The target was a DNA-binding protein from Bacteroidales.

Target sequence: MAFDYDYTGNPALLDRRKVAFFASRVVLPAVEEQVLRWAKACCATDRVVISGFQSPLEKSVFELLLKARHPVIWALGRALYCRYPPAVEEALAEQRILIFAVRNARRTGWQTAQTRNYTIATMAEESVYALRTDGRPSSLDVLCGLELGRKPVRCFPQ

Starting minibinder sequence: MKMSEEERKAMEAPRFLFQVLGDEDLKSKEGRENAKKRLLSYLKANGFSEITEEDFEELVEGRDEEKLAKFLRKIHRISQEAKAKQ

Predicted structure:
Amino acid sequence: MAFDYDYTGNPALLDRRKVAFFASRVVLPAVEEQVLRWAKACCATDRVVISGFQSPLEKSVFELLLKARHPVIWALGRALYCRYPPAVEEALAEQRILIFAVRNARRTGWQTAQTRNYTIATMAEESVYALRTDGRPSSLDVLCGLELGRKPVRCFPQ
Amino acid sequence: MKMSEEERKAMEAPRFLFQVLGDEDLKSKEGRENAKKRLLSYLKANGFSEITEEDFEELVEGRDEEKLAKFLRKIHRISQEAKAKQ
Repeated sequence: MAFDYDYTGNPALLDRRKVAFFASRVVLPAVEEQVLRWAKACCATDRVVISGFQSPLEKSVFELLLKARHPVIWALGRALYCRYPPAVEEALAEQRILIFAVRNARRTGWQTAQTRNYTIATMAEESVYALRTDGRPSSLDVLCGLELGRKPVRCFPQ
Repeated sequence: MKMSEEERKAMEAPRFLFQVLGDEDLKSKEGRENAKKRLLSYLKANGFSEITEEDFEELVEGRDEEKLAKFLRKIHRISQEAKAKQ
């Protein structure tokens, strides 16, 4: 896959084995607990986590990975920011993060968030999903279904 | 795991869809028509001709998770049927 996005940070991370992480905006506390355990275990592996890091649980995983100094790829559904929080600036200085803009939009919208999610899935060798369980329709459920049988997929709840 | 041509297209078509929807001004008549032409032409060329103008309009007007999921499920179903024919 050609990489021609605006970016900052370390593009060498693109050459690493990548695991995509997607979390629905609403998940049960038990799912959140399972995911955070997975994220901790992931820090002991050579896999780079790629995500939009936008939904609440996605942000929690981001914070955990940054604190652990684990390499991450942050895919934005908008243009690059001018400034980043201290933890992100630290990761940039240490070359342990790549941040790229899937689109040069002024803000992430529903379309650019979907473009981002499908781009992330295409770039990663395996995927992890934290899904809602209330039966409501979800685009993440559909993306998960498209990936099942094509690559390693792990879903929470288990 | 090795991806078939049909499976690759099923992943690429949604990416192209959302790229086009993000590129075009969907608030203008001209932008919506251009987006529709680009998307339907791409889908027809890539084995998704069953996706119609009506499907596009429903997606753009609904702009909610249910309409999006419905549209993406149709893409997935067409891909699965094409794979089964091989």

Every structure and binding outcome described here was computed, not measured.

## Mutant 1: R15P

R15P gave a large predicted loss of affinity. Arg15, in the binder's first helix, had rested against the target's Tyr118, and with proline the complex could not be modelled reliably. Proline lacks a backbone NH and arginine's reach, so it may have disturbed both helix and contact.

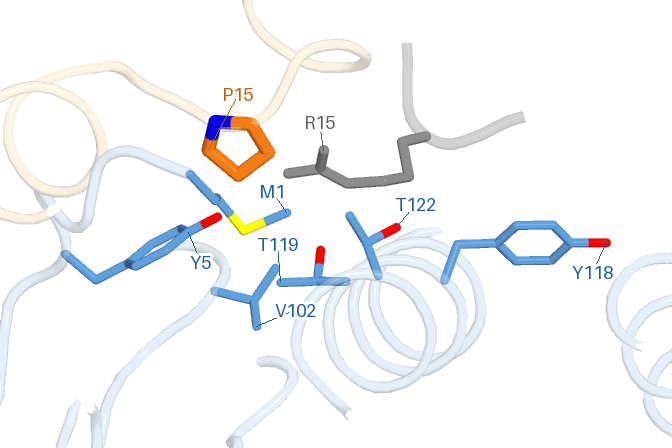
R15P overlaid on the earlier pose near target Tyr118 and Thr119, with the old side chain gray, the new one orange and target residues blue. Dashes in these pictures mark polar contacts in a single prediction; the text follows the consensus of the predictions, so the two can differ.

## Mutant 2: R15H and V20E

Predicted affinity fell sharply with R15H and V20E together, and the binder's placement became uncertain. Histidine shortened the side chain that had met target Tyr118, while glutamate put a charge where Val20 had only grazed target Arg103. Either edit could have been responsible.

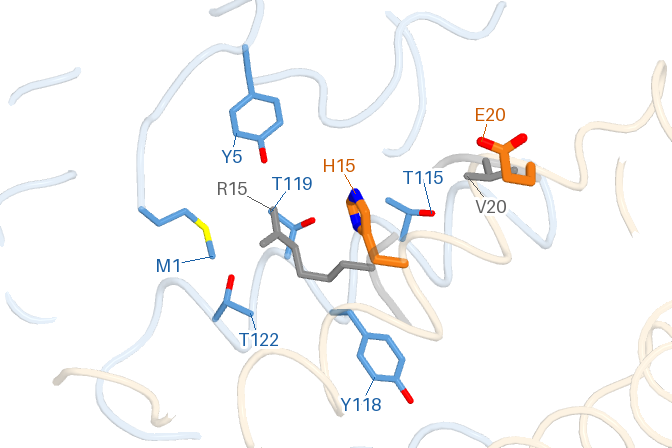
R15H and V20E, with target Thr115, Tyr118 and Thr119.

## Mutant 3: F18Y and L26F

The mutant carrying F18Y and L26F was expected to be a much weaker binder. Phe18, in the first helix, had packed against target Gln114, Thr115 and Tyr118, while Leu26, in a loop, had brushed target Gln111. No dependable pose emerged. The added hydroxyl or the bulkier loop residue may have fitted poorly.

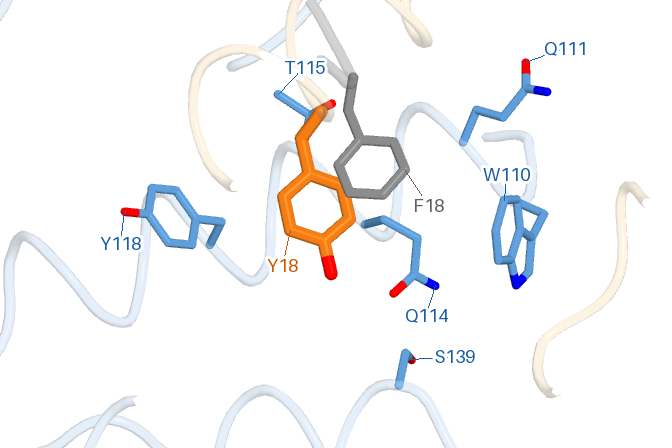
F18Y beside target Gln114, Thr115 and Tyr118.

## Mutant 4: F18E

F18E was expected to reduce affinity greatly, and it left the binding mode unresolved. Glutamate could in principle keep Phe18's backbone hydrogen bond to target Arg103. The likelier problem was replacing a large nonpolar ring with a charge that is costly to bury.

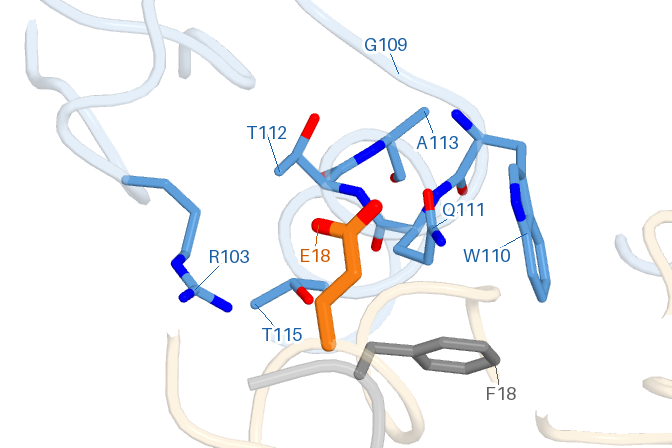
F18E superimposed on the earlier pose near target Arg103, Trp110, Gln111 and Thr115.

## Mutant 5: L68T

A large predicted loss followed L68T. Leu68, in the binder's fourth helix, had lain against target Trp110, Gln114 and Ser139, but the mutant found no convincing position. Threonine is shorter, more polar and less suited to helices, so it probably filled this space badly.

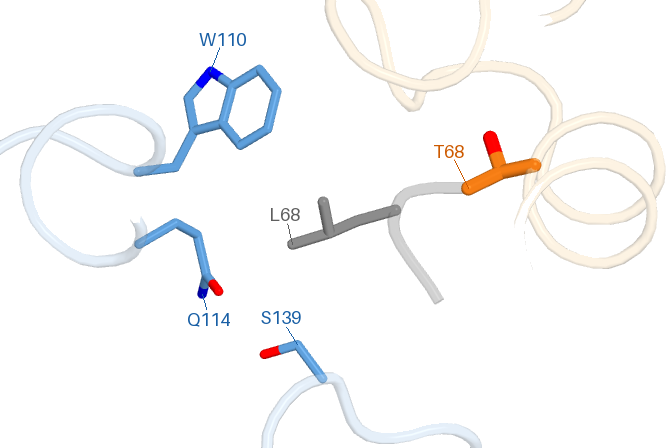
L68T placed on the earlier pose beside target Trp110, Gln114 and Ser139.

## Mutant 6: Q19G

Q19G left predicted affinity essentially unchanged and was not kept. Gln19, in the first helix, had hydrogen-bonded to target Arg103 through its backbone, and glycine did the same, suggesting that the side chain was dispensable in this pose. Elsewhere, the binder's Phe18 traded Tyr118 for Trp110, its Met11 reached Tyr118, and its Leu72 reached Ser139.

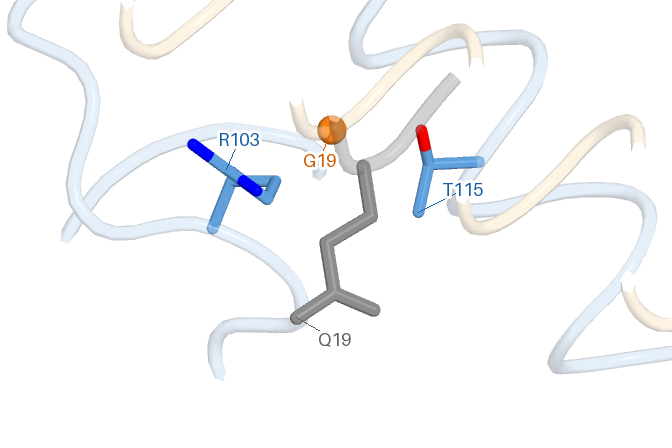
Q19G near target Arg103 and Thr115.

## Mutant 7: E65P

With E65P, predicted affinity dropped steeply. Glu65, at the start of the fourth helix, had packed on target Ser138 and Ser139 and hydrogen-bonded to both the backbone and side chain of Ser139. Proline has no polar side chain to do this, which may explain why the mutant could not be placed with confidence.

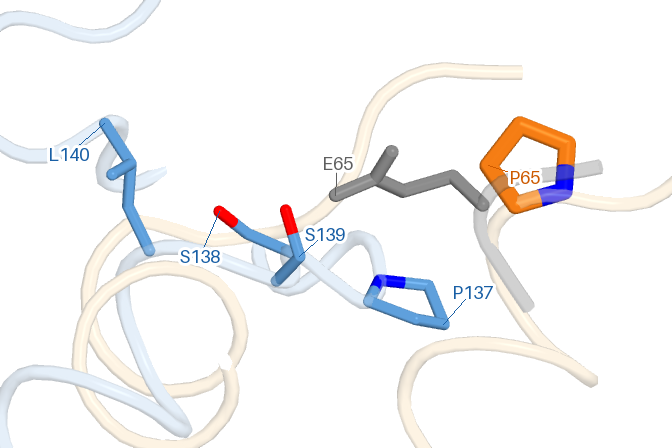
E65P overlaid on the earlier pose next to target Ser138 and Ser139.

## Mutant 8: R63G and A69V

R63G and A69V together brought a predicted gain, making this the best design so far. In the fourth helix, Val69 kept alanine's contacts with target Pro137 and Ser138 and also reached Val142, a natural partner for a nonpolar side chain. In the preceding loop, Arg63 had leaned on target Trp110, whereas glycine made no lasting contact.

The binder's Met11 and Phe18 also gained packing on Tyr118 and Trp110, respectively, while its Glu65 stopped packing on Ser139. Neither edit was tested alone, so neither could claim the gain. Both were carried forward.

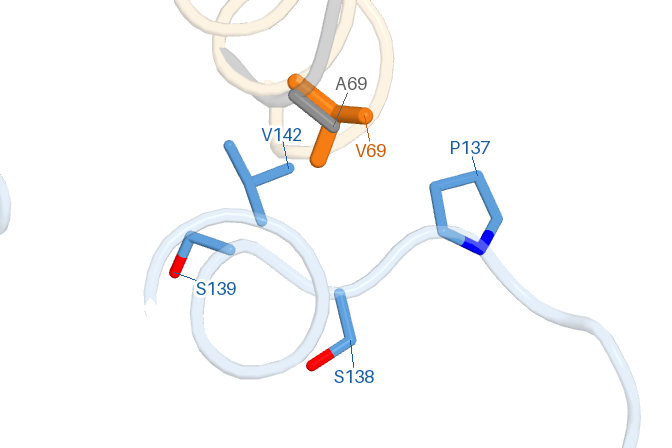
A69V with target Pro137, Ser138 and Val142.

## Mutant 9: F18L

F18L was expected to make a weaker binder and was dropped. In the best design so far, Phe18 sat against target Trp110, Gln111, Gln114 and Thr115. With leucine, no trustworthy pose was found. Although still hydrophobic, it presumably could not replace the broad, flat ring.

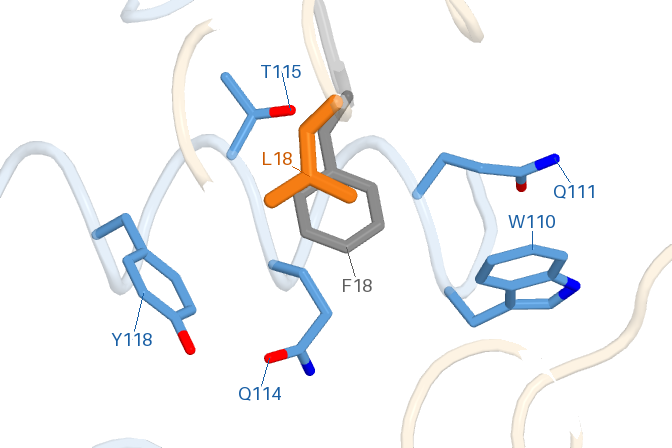
F18L among target Trp110, Gln111, Gln114 and Thr115.

## Mutant 10: L21H

L21H caused a large predicted loss, leaving the arrangement of the complex in doubt. Leu21, late in the first helix, had packed against target Gln111. Histidine's rigid, polar ring may have been a poor substitute for an aliphatic side chain there.

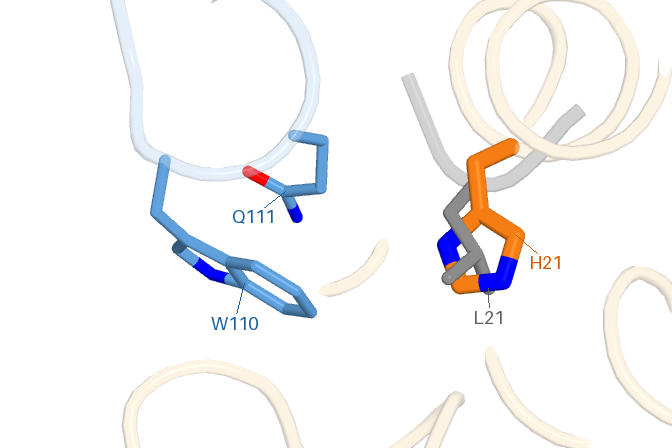
L21H laid onto the earlier pose beside target Trp110 and Gln111.

## Mutant 11: F18L and R73Y

Combining F18L with R73Y lowered predicted affinity drastically, again without a credible pose. The Phe18 ring was gone, and tyrosine replaced a fourth-helix arginine that had only skimmed target Val142. Because F18L alone had cost less, R73Y probably added to the loss, though that faint contact did not explain why.

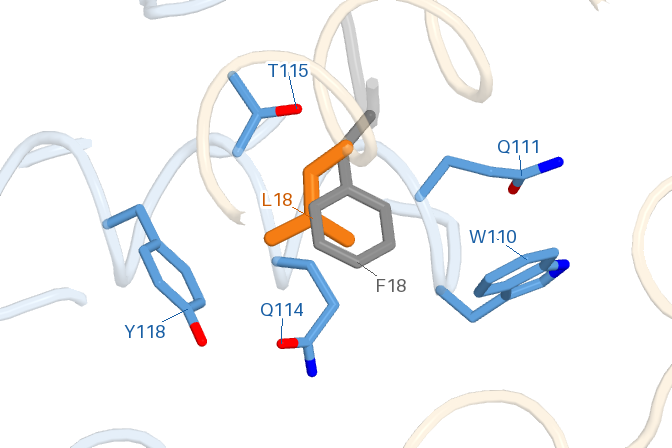
F18L on the earlier pose, with target Trp110, Gln111, Gln114 and Thr115.

## Mutant 12: E7D and L59R

E7D with L59R was expected to reduce affinity severely. Glu7, in the first helix, had formed a salt bridge with target Arg150, and Leu59, in the third, had packed on target Trp110. The mutant's position was poorly defined. Aspartate may have been too short, or arginine too polar, but the effects could not be separated.

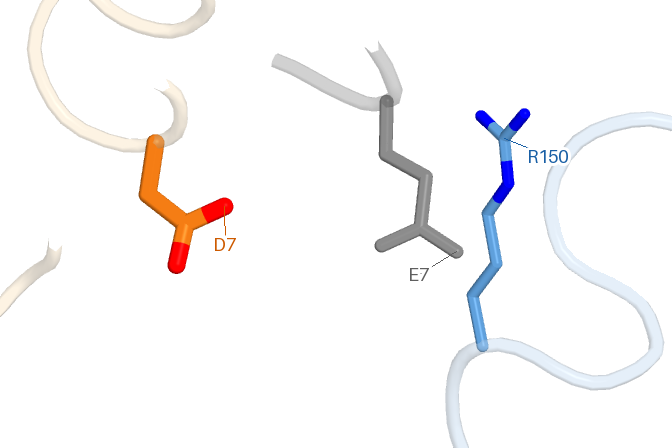
E7D superimposed on the earlier pose near target Arg150.

## Mutant 13: R15Y and H76Y

Predicted affinity fell far with R15Y and H76Y, and no reliable complex emerged. By now Arg15 packed on the target's Met1 and Tyr118 and hydrogen-bonded to its Tyr5 and Thr119. His76, in the fourth helix, touched target Leu146. Like proline and histidine before it, tyrosine may have lacked arginine's flexible reach, although H76Y could also have contributed.

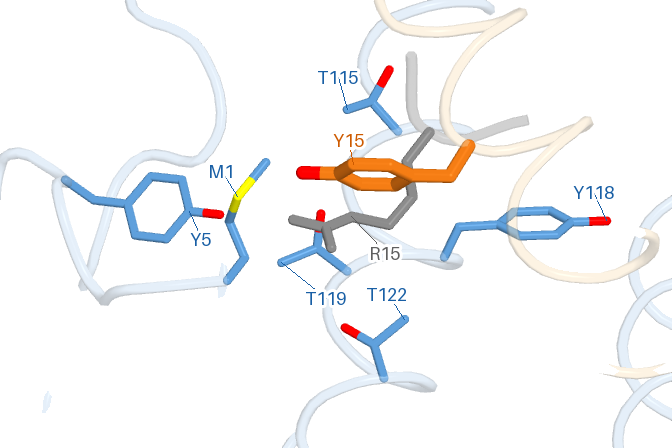
R15Y near target Met1, Tyr5, Tyr118 and Thr119.

## Mutant 14: P14Q

P14Q produced a large predicted gain and became the best design so far. Pro14, in the first helix, had touched target Tyr118, whereas Gln14 packed on target Leu146 as the binder shifted. Restoring a backbone NH may have let the helix settle into a better fit.

The binder's Arg15 now packed on Leu146 and hydrogen-bonded to its backbone, despite coming near the like charge of target Arg150. It left the target's Met1, while the binder's Glu7 and Met11 lost their packing on Arg150 and Tyr118, respectively. The gain probably reflected this whole rearrangement.

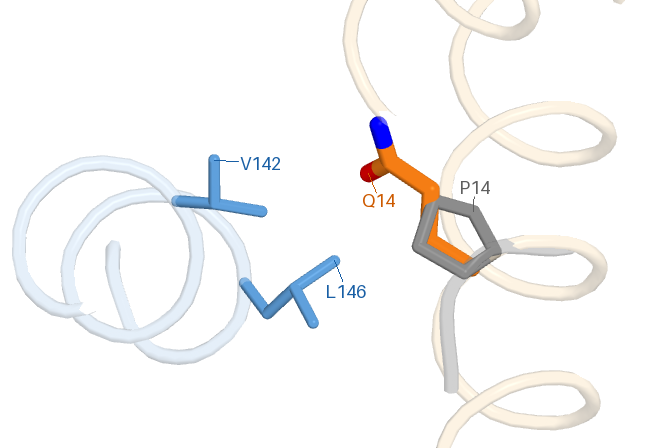
P14Q near target Val142 and Leu146, with the old binder laid onto the new pose.

## Mutant 15: D64N

D64N was expected to be a far weaker binder and was not kept. Both aspartate and asparagine, in the loop before the fourth helix, made only glancing contact with target Trp110, so the contacts did not explain the loss. The negative charge may have helped stabilize the start of that helix.

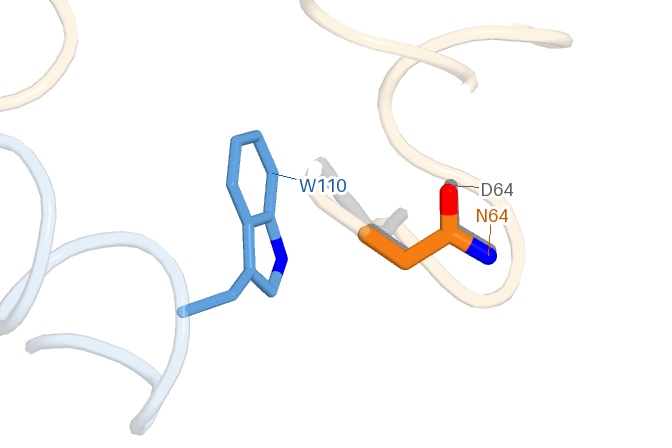
D64N beside target Trp110.

## The final design

The best design overall was mutant 14, carrying P14Q, R63G and A69V. It had a confidently modelled interface and a large predicted gain over the start.

Final sequence: MKMSEEERKAMEAQRFLFQVLGDEDLKSKEGRENAKKRLLSYLKANGFSEITEEDFEELVEGGDEEKLVKFLRKIHRISQEAKAKQ

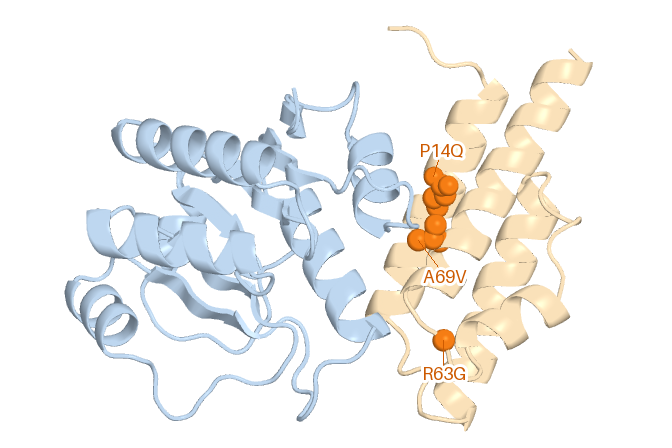
The final complex, with the target pale blue, the binder pale orange and side chains that differ from the start as orange spheres.

The predictions favored nonpolar cover for two target patches. Around target Trp110 and Gln111, the binder supplied Leu21, Leu26, Leu59 and Leu68. Across target Tyr118, Pro137, Val142 and Leu146, it supplied Met11, Phe18, Val69 and Leu72, with Phe18 finally resting on Tyr118 and Leu146. Single edits supported phenylalanine at binder position 18 and leucine at 21 and 68, while valine at 69 was supported only alongside Gly63.

Polar contacts completed the modelled fit. The binder's Glu65 bonded to target Ser139 and its Arg15 to the backbone of target Leu146. Binder backbone at positions 21, 22, 24, 26 and 63 bonded to the surface formed by target Arg103, Trp110, Gln111 and Thr115.

The predictions therefore favored keeping Arg15, Asp64 and Glu65 and placing glutamine at 14. They argued against proline at 14, 15 or 65, a smaller or charged residue at 18, and polar replacements for Leu21 or Leu68.